Scientist: The target is a bacterial DUF6916 domain-containing protein: MNRLPPMSATSFPPPDFELDDALYARALTWSDAQALAQQTVSFFMAEGEHTIGIDMQVLGATQTSIDTPGMLQFSLVFRGPRQPQLSQRTYRVRHAQLGDYAIFITPIAQSAGHVDYEACFSHAV

The starting binder is a nanobody, numbered sequentially along its chain: QLQLVESGGGLVQAGGSMRLSCAASRNVSIFWMGWHRQAPGKQRELVAKILGSNVYYADSVKGRFTISRDNTKNTVYLQMNSLKVEDTAVYYCAAEGRQEDDLYWGQGTQVTVSS

This is the structural model for those sequences.
Amino acid sequence: MNRLPPMSATSFPPPDFELDDALYARALTWSDAQALAQQTVSFFMAEGEHTIGIDMQVLGATQTSIDTPGMLQFSLVFRGPRQPQLSQRTYRVRHAQLGDYAIFITPIAQSAGHVDYEACFSHAV
Amino acid sequence: QLQLVESGGGLVQAGGSMRLSCAASRNVSIFWMGWHRQAPGKQRELVAKILGSNVYYADSVKGRFTISRDNTKNTVYLQMNSLKVEDTAVYYCAAEGRQEDDLYWGQGTQVTVSS
């Protein structure tokens, strides 16, 4: 089990906290994506000197219809609050059972109540 | 120092396919590896990038281009399908380290799509 240590005003992460090799190396598989569908995950970001978690609903996991031989491609869509709106970049994302992933997201839709984000994934099969 | 060398560019008919390769001079498994392109008179734009299983594609190429990597060869690939004349550009390989100023570029490879 991996969990993000809370950031506090009196402690600074060591230099390698922001450069966690294991986090970046961890693959999010299609099986993981299917398990995440319809569940809640937390996206972590800085607010001042603190780390905050933003809960997102995983709306679904979708395989692409475009075949590239030897590759499996899929996407996840996350729905989050209107504020704060997350930027296009990589975030540390936590699921209660599966632990943490590094996930690059792009905002794809905005409405009065929520913002939707997409993450795309590709790995060899 | 990290050196990046692109290959695989050339002339291709619209609707055709082409694969670009980028060989890195050392291990790049922890880098965001990606492709940018620059058409004449345009600014360089991000096309695709990959780190682990995470990928990003620009909207203009999504569904047509696939980025992949072979860490045993320190090589990243861009498979370009359903090519359009608008894809004509110099394609640059890039490696982005963990810090924002840790950015390396290849010399580029020309891709020309004819109608």

Colleague: Nothing here is measured; the structures and the effects on binding are all computed predictions.

Scientist: What does S53P/N54G/Y57R do in the binder's CDR2?

Colleague: Predicted affinity is lower than for the start, our baseline. There, binder Ser53 hydrogen-bonds to the backbone of target Leu28 and Ser122, Asn54 to the backbone of target Ala102 and Phe104, and Tyr57 to target Gln73. The new design has no reliable placement. Proline lacks a backbone NH and glycine has no side chain, so lost hydrogen bonds are plausible, but no single swap can be blamed.

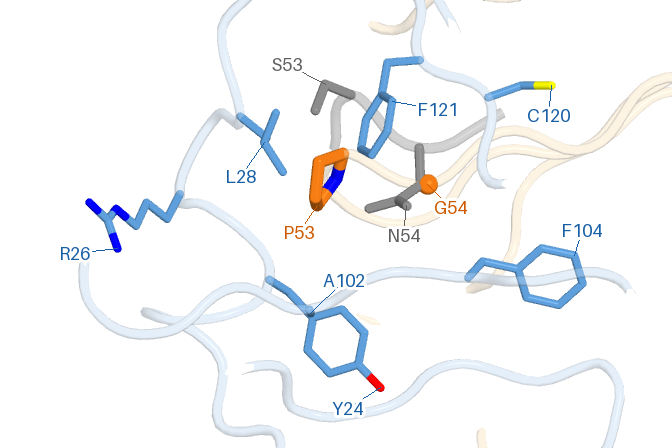
S53P/N54G near target Leu28, Ala102 and Phe104, with old side chains gray, new ones orange and target residues blue. In every panel, a dashed line is a polar contact in that particular model; the text follows the consensus of the predictions, so the two can differ.

Scientist: What about R98V, in CDR3?

Colleague: It is a poorer predicted binder. The baseline's Arg98 forms a salt bridge with target Asp21, on a helix, and hydrogen-bonds to the backbone of Leu19 in the adjoining loop. Valine's own contacts are uncertain, but a short, uncharged side chain can supply neither interaction.

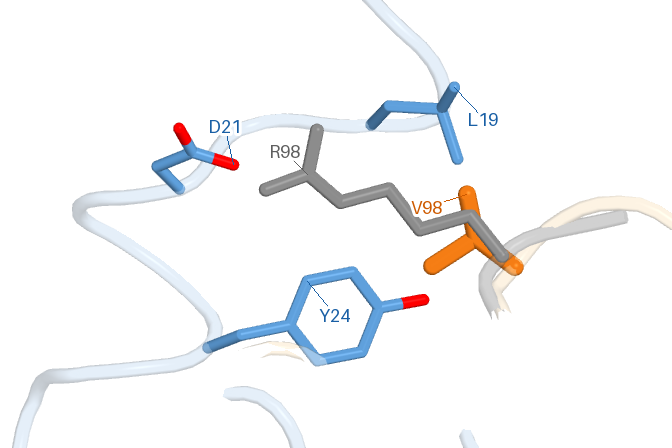
R98V laid onto the baseline pose, beside target Leu19, Asp21 and Tyr24.

Scientist: And a larger residue there, R98W?

Colleague: That is predicted to destabilize the complex, and no convincing pose emerges. Tryptophan offers bulk and a hydrogen-bond donor, but lacks the positive charge that pairs arginine with target Asp21. Size alone seems insufficient.

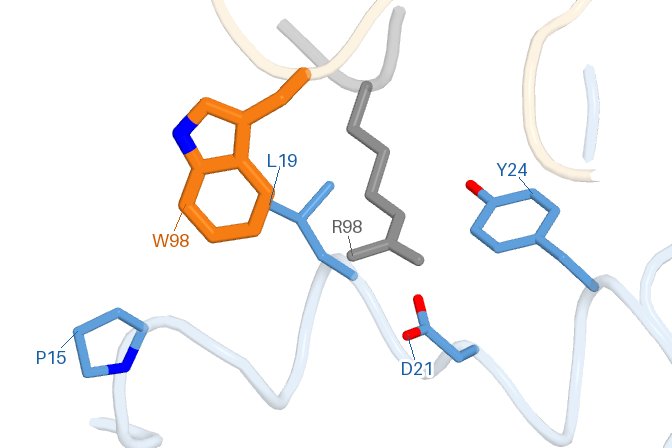
R98W overlaid on the baseline pose, near target Pro15, Leu19, Asp21 and Tyr24.

Scientist: How does N54L fare in CDR2?

Colleague: The modelled interface deteriorates. Leucine is roughly asparagine's shape, but has no amide to bond with the backbone of target Ala102 and Phe104. That may explain the loss, though the model cannot place this design with confidence.

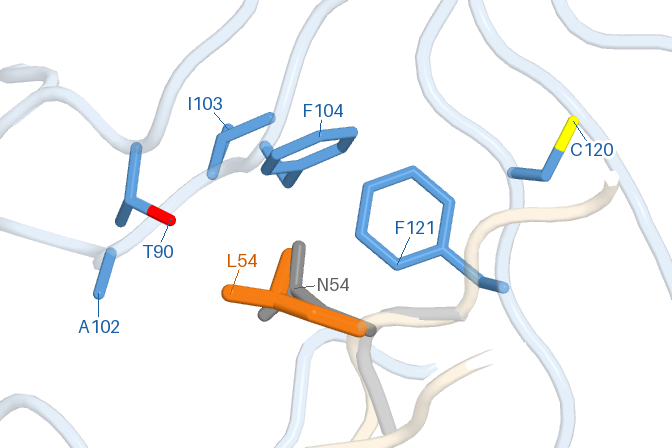
N54L laid onto the baseline pose, among target Ala102, Phe104 and Cys120.

Scientist: Suppose leucine goes into CDR3 instead, as R98L?

Colleague: By the model, it is less likely to bind than the baseline, and its position is unresolved. Leucine can mimic arginine's hydrocarbon stem, so I infer that what matters is the charged tip, which suits target Asp21 and the Leu19 backbone.

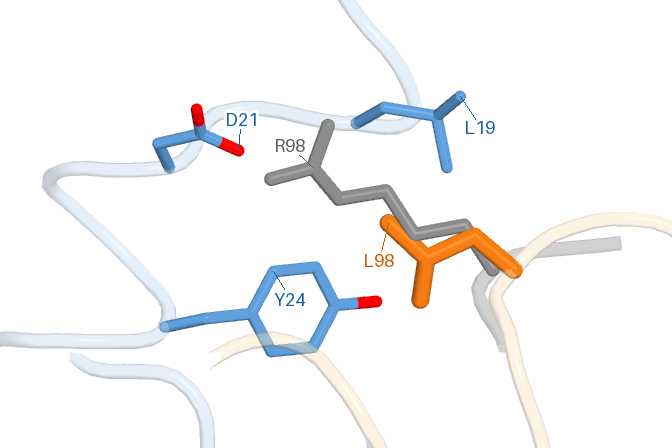
R98L superimposed on the baseline pose, with target Leu19, Asp21 and Tyr24.

Scientist: What happens with V55T in CDR2?

Colleague: Predicted affinity drops. Binder Val55 makes a backbone-to-backbone hydrogen bond with target Cys120 and lies against the strand formed by Cys120, Phe121 and Ser122. Threonine replaces a methyl with a hydroxyl, which may be costly to bury there, although there is no dependable pose to check.

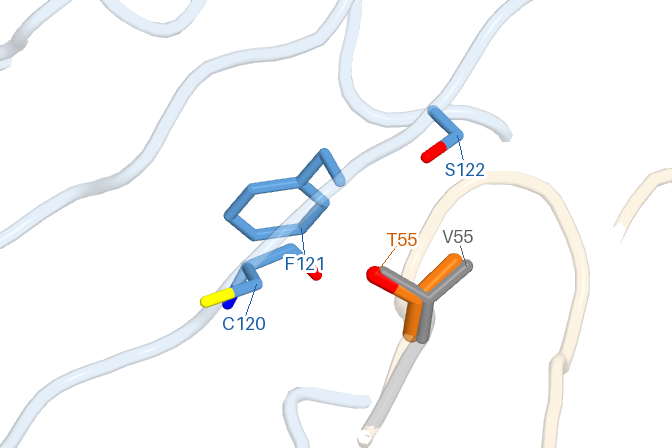
V55T beside target Cys120, Phe121 and Ser122.

Scientist: And S53I, in the same loop?

Colleague: It gives a poorer predicted binder, so the start remains the baseline. The new contacts are unclear. Isoleucine cannot reproduce serine's side-chain hydrogen bond to the backbone of target Leu28, and its branching might also disturb the backbone pairing with target Ser122.

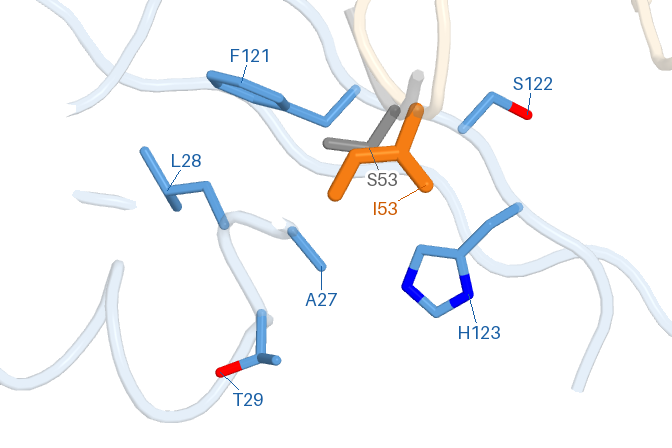
S53I near target Ala27, Leu28, Ser122 and His123.

Scientist: What does L51I, also in CDR2, do?

Colleague: The modelled interface improves, and this design becomes the baseline. Both leucine and isoleucine rest against Tyr24 on a target helix. The visible difference is nearby, where binder Asn54 trades its hydrogen bond to the backbone of target Ala102 for one to that of Cys120. Moving the side-chain branch may seat the loop more favorably while preserving the hydrophobic contact.

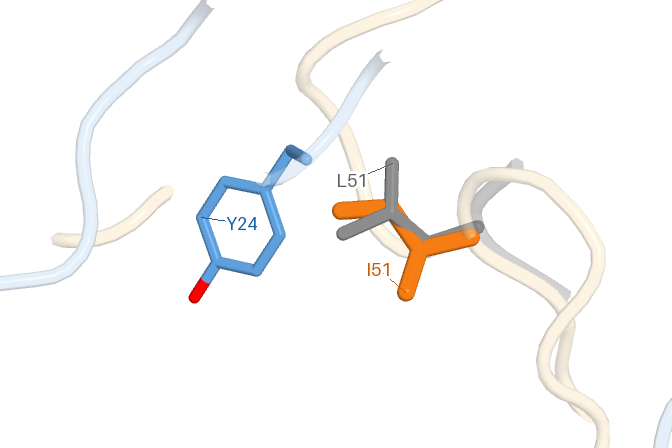
L51I beside target Tyr24.

Scientist: From that baseline, what about I51L/V55I/R98F?

Colleague: Predicted affinity is far lower, with no trustworthy pose. The design reverses the previous swap, enlarges binder residue 55 beside the target's Cys120 strand, and removes Arg98, which in this baseline pairs with target Asp21 and leans on Tyr24. This comparison cannot separate the three effects.

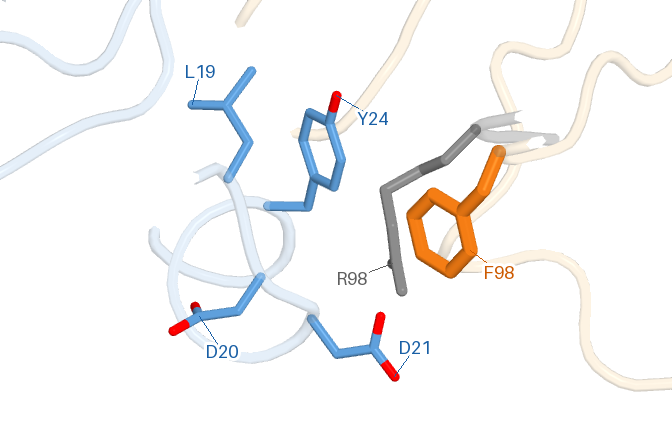
The R98F swap laid onto the baseline pose, near target Leu19, Asp21 and Tyr24.

Scientist: How does G52M/Y56A/Y57G, all within CDR2, compare?

Colleague: It is predicted to destabilize the complex. In the baseline, binder Gly52 only grazes target Tyr24, Tyr56 lies against target Phe104, and Tyr57 hydrogen-bonds to target Gln73. Methionine could crowd the loop, and removing two aromatic rings could cost contact surface, but without a settled pose neither explanation stands out.

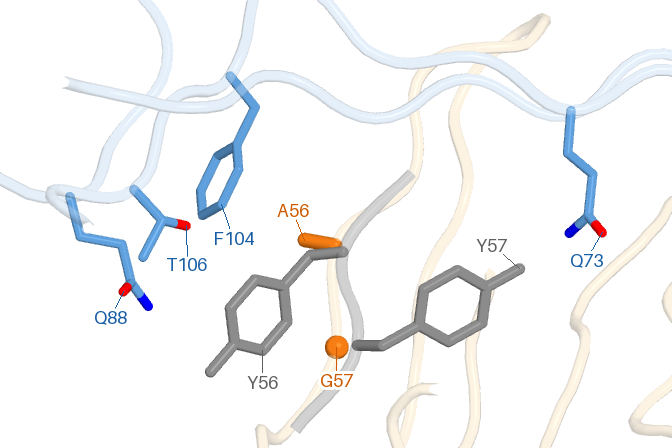
Y56A/Y57G with target Gln73, Gln88, Phe104 and Thr106.

Scientist: What does R98F do by itself?

Colleague: The design is far less likely to bind, by the model. Phenylalanine could in principle replace arginine's contact with target Tyr24, though no reliable structure shows that, and it cannot form the Asp21 salt bridge. This swap alone could account for the large loss with I51L/V55I/R98F.

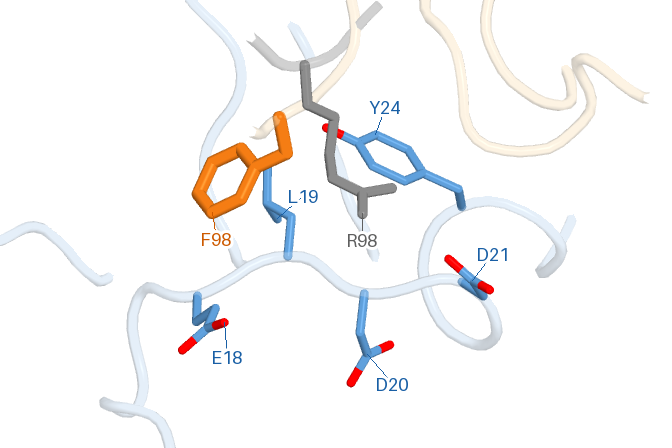
R98F near target Leu19, Asp20, Asp21 and Tyr24.

Scientist: And the combination I51L/Y57R/R98L?

Colleague: It is a much poorer predicted binder, and its contacts cannot be assigned. It gives up Ile51 against target Tyr24, the tyrosine that bonds to target Gln73, and the arginine paired with target Asp21. Each leucine is disfavored in an earlier single-swap comparison, so this says little about Y57R itself.

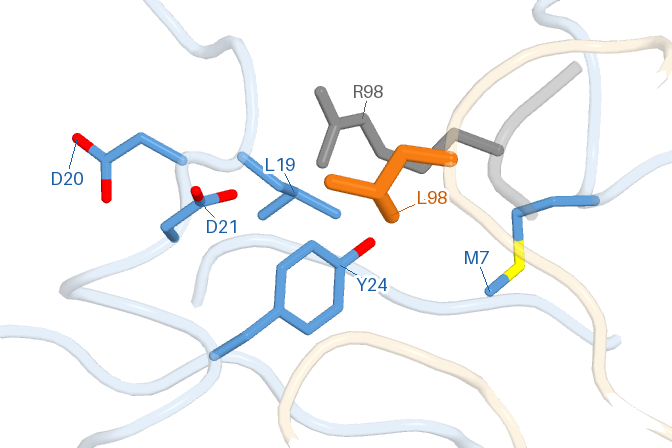
The R98L swap with target Met7, Leu19, Asp21 and Tyr24.

Scientist: What if CDR2 takes on a charge, with V55D?

Colleague: The modelled interface deteriorates sharply, leaving no clear binding arrangement. Where valine sits snugly against target Cys120, Phe121 and Ser122, aspartate would probably have to shed water from its carboxylate. Together with V55T, this suggests that the site prefers a nonpolar side chain.

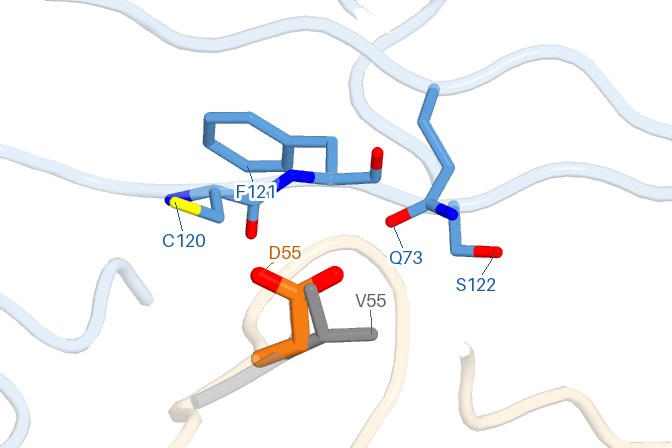
V55D overlaid on the baseline pose, beside target Gln73, Cys120, Phe121 and Ser122.

Scientist: How about S53N?

Colleague: Predicted affinity is higher, and the swap joins L51I in the baseline. Like serine, binder Asn53 hydrogen-bonds to the backbone of target Leu28 and pairs its own backbone with that of Ser122. Its packing shifts from target His123 to Ala27 and Phe121. Asparagine seems to fill more space while retaining the polar group that isoleucine lacks.

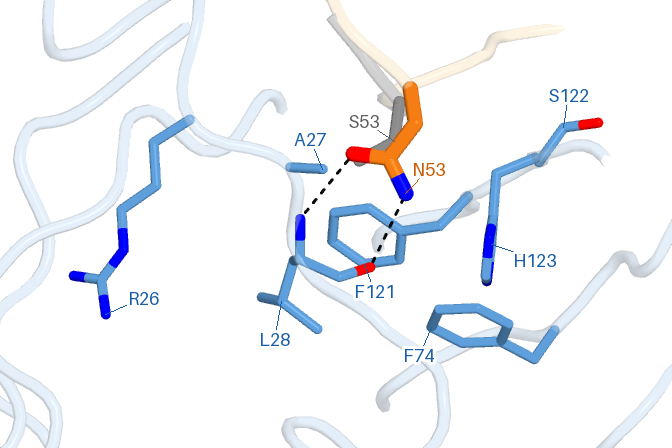
S53N among target Ala27, Leu28, Phe121, Ser122 and His123.

Scientist: What comes of W32E/V55I/D102Y, one swap in each CDR?

Colleague: Together they are predicted to stabilize the complex, and all three enter the baseline. In CDR1, Trp32 lies against target Phe104, whereas Glu32 hydrogen-bonds to target Tyr24 and Thr90 and also presses against that tyrosine. A carboxylate is a natural partner for their hydroxyls.

Binder Ile55 keeps valine's backbone bond and strand contacts, and extends to target Gln73. Binder position 102 makes no steady contact as either aspartate or tyrosine, so contacts explain no role for it. Elsewhere in the binder, Ile51 gains packing with target Phe104 and Arg98 with target Leu19, while Asn53 loses touch with target Phe121 and Tyr57 loses its bond to target Gln73. The credit belongs to the combination.

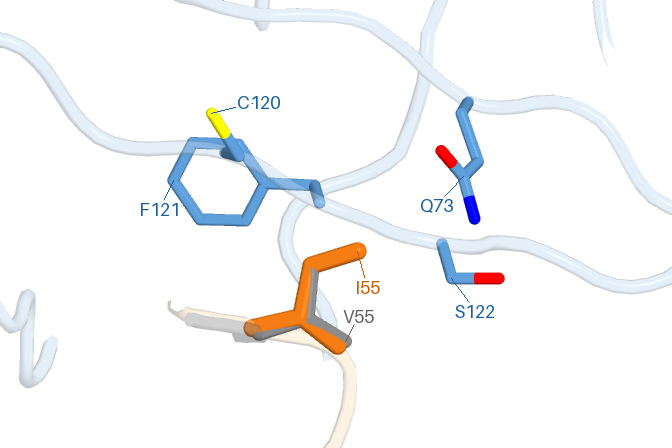
The V55I swap beside target Gln73, Cys120, Phe121 and Ser122.

Scientist: How does N54L behave on this baseline?

Colleague: Predicted affinity falls steeply. Binder Asn54 hydrogen-bonds to the backbone of target Phe104 and Cys120, linking two strands, and nestles against Phe104 and Phe121. Leucine keeps that packing and adds target Ile103, but forms neither bond. Extra hydrophobic contact apparently cannot compensate for leaving those backbone groups without their partner.

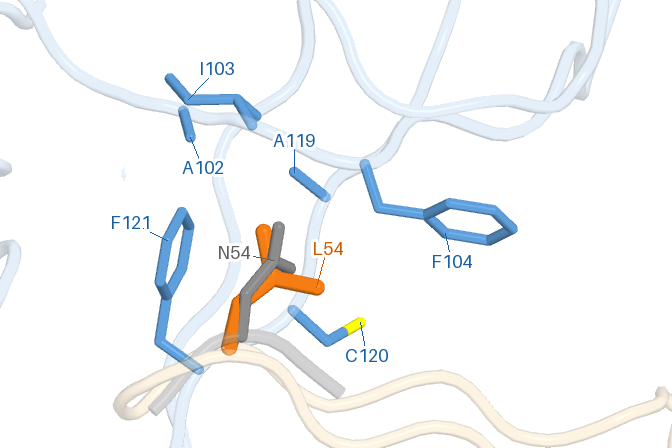
N54L among target Ile103, Phe104, Cys120 and Phe121.

Scientist: Which design ranks highest overall?

Colleague: The one carrying W32E/L51I/S53N/V55I/D102Y, a far better predicted binder than the start, with a confidently modelled interface. Its sequence is: QLQLVESGGGLVQAGGSMRLSCAASRNVSIFEMGWHRQAPGKQRELVAKIIGNNIYYADSVKGRFTISRDNTKNTVYLQMNSLKVEDTAVYYCAAEGRQEDYLYWGQGTQVTVSS

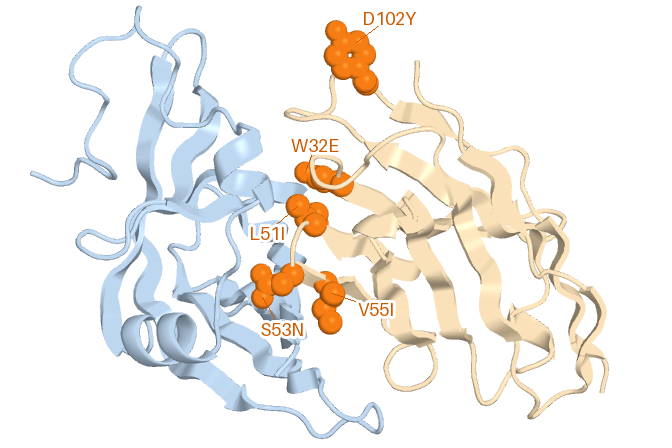
The whole final complex, with the target pale blue, the binder pale orange and side chains that differ from the start as orange spheres.

Scientist: So what does this target want from a binder?

Colleague: The predictions favor a CDR2 that combines hydrogen bonds to the target's backbone with close nonpolar packing. Asparagine suits binder position 53, reaching target Leu28 and Ser122, and position 54, bridging target Phe104 and Cys120. Isoleucine is preferred to leucine at 51, against target Tyr24 and Phe104, and valine or isoleucine suits 55, along the target's Cys120 strand. In CDR3, they favor Arg98, whose positive charge meets target Asp21.

Binder Glu32 provides a polar partner for target Tyr24 and Thr90, although its support comes only from a combined design. The modelled interface also has binder Lys49 and Tyr56 against target Phe104, and binder Lys62 paired with target Glu118, but no single swap tests their importance.

The predictions argue against hydrophobic or aromatic replacements for binder Arg98, leucine at 54, isoleucine at 53, and polar or acidic side chains at 55. Added packing appears to help when the backbone hydrogen bonds and the salt bridge to target Asp21 are preserved.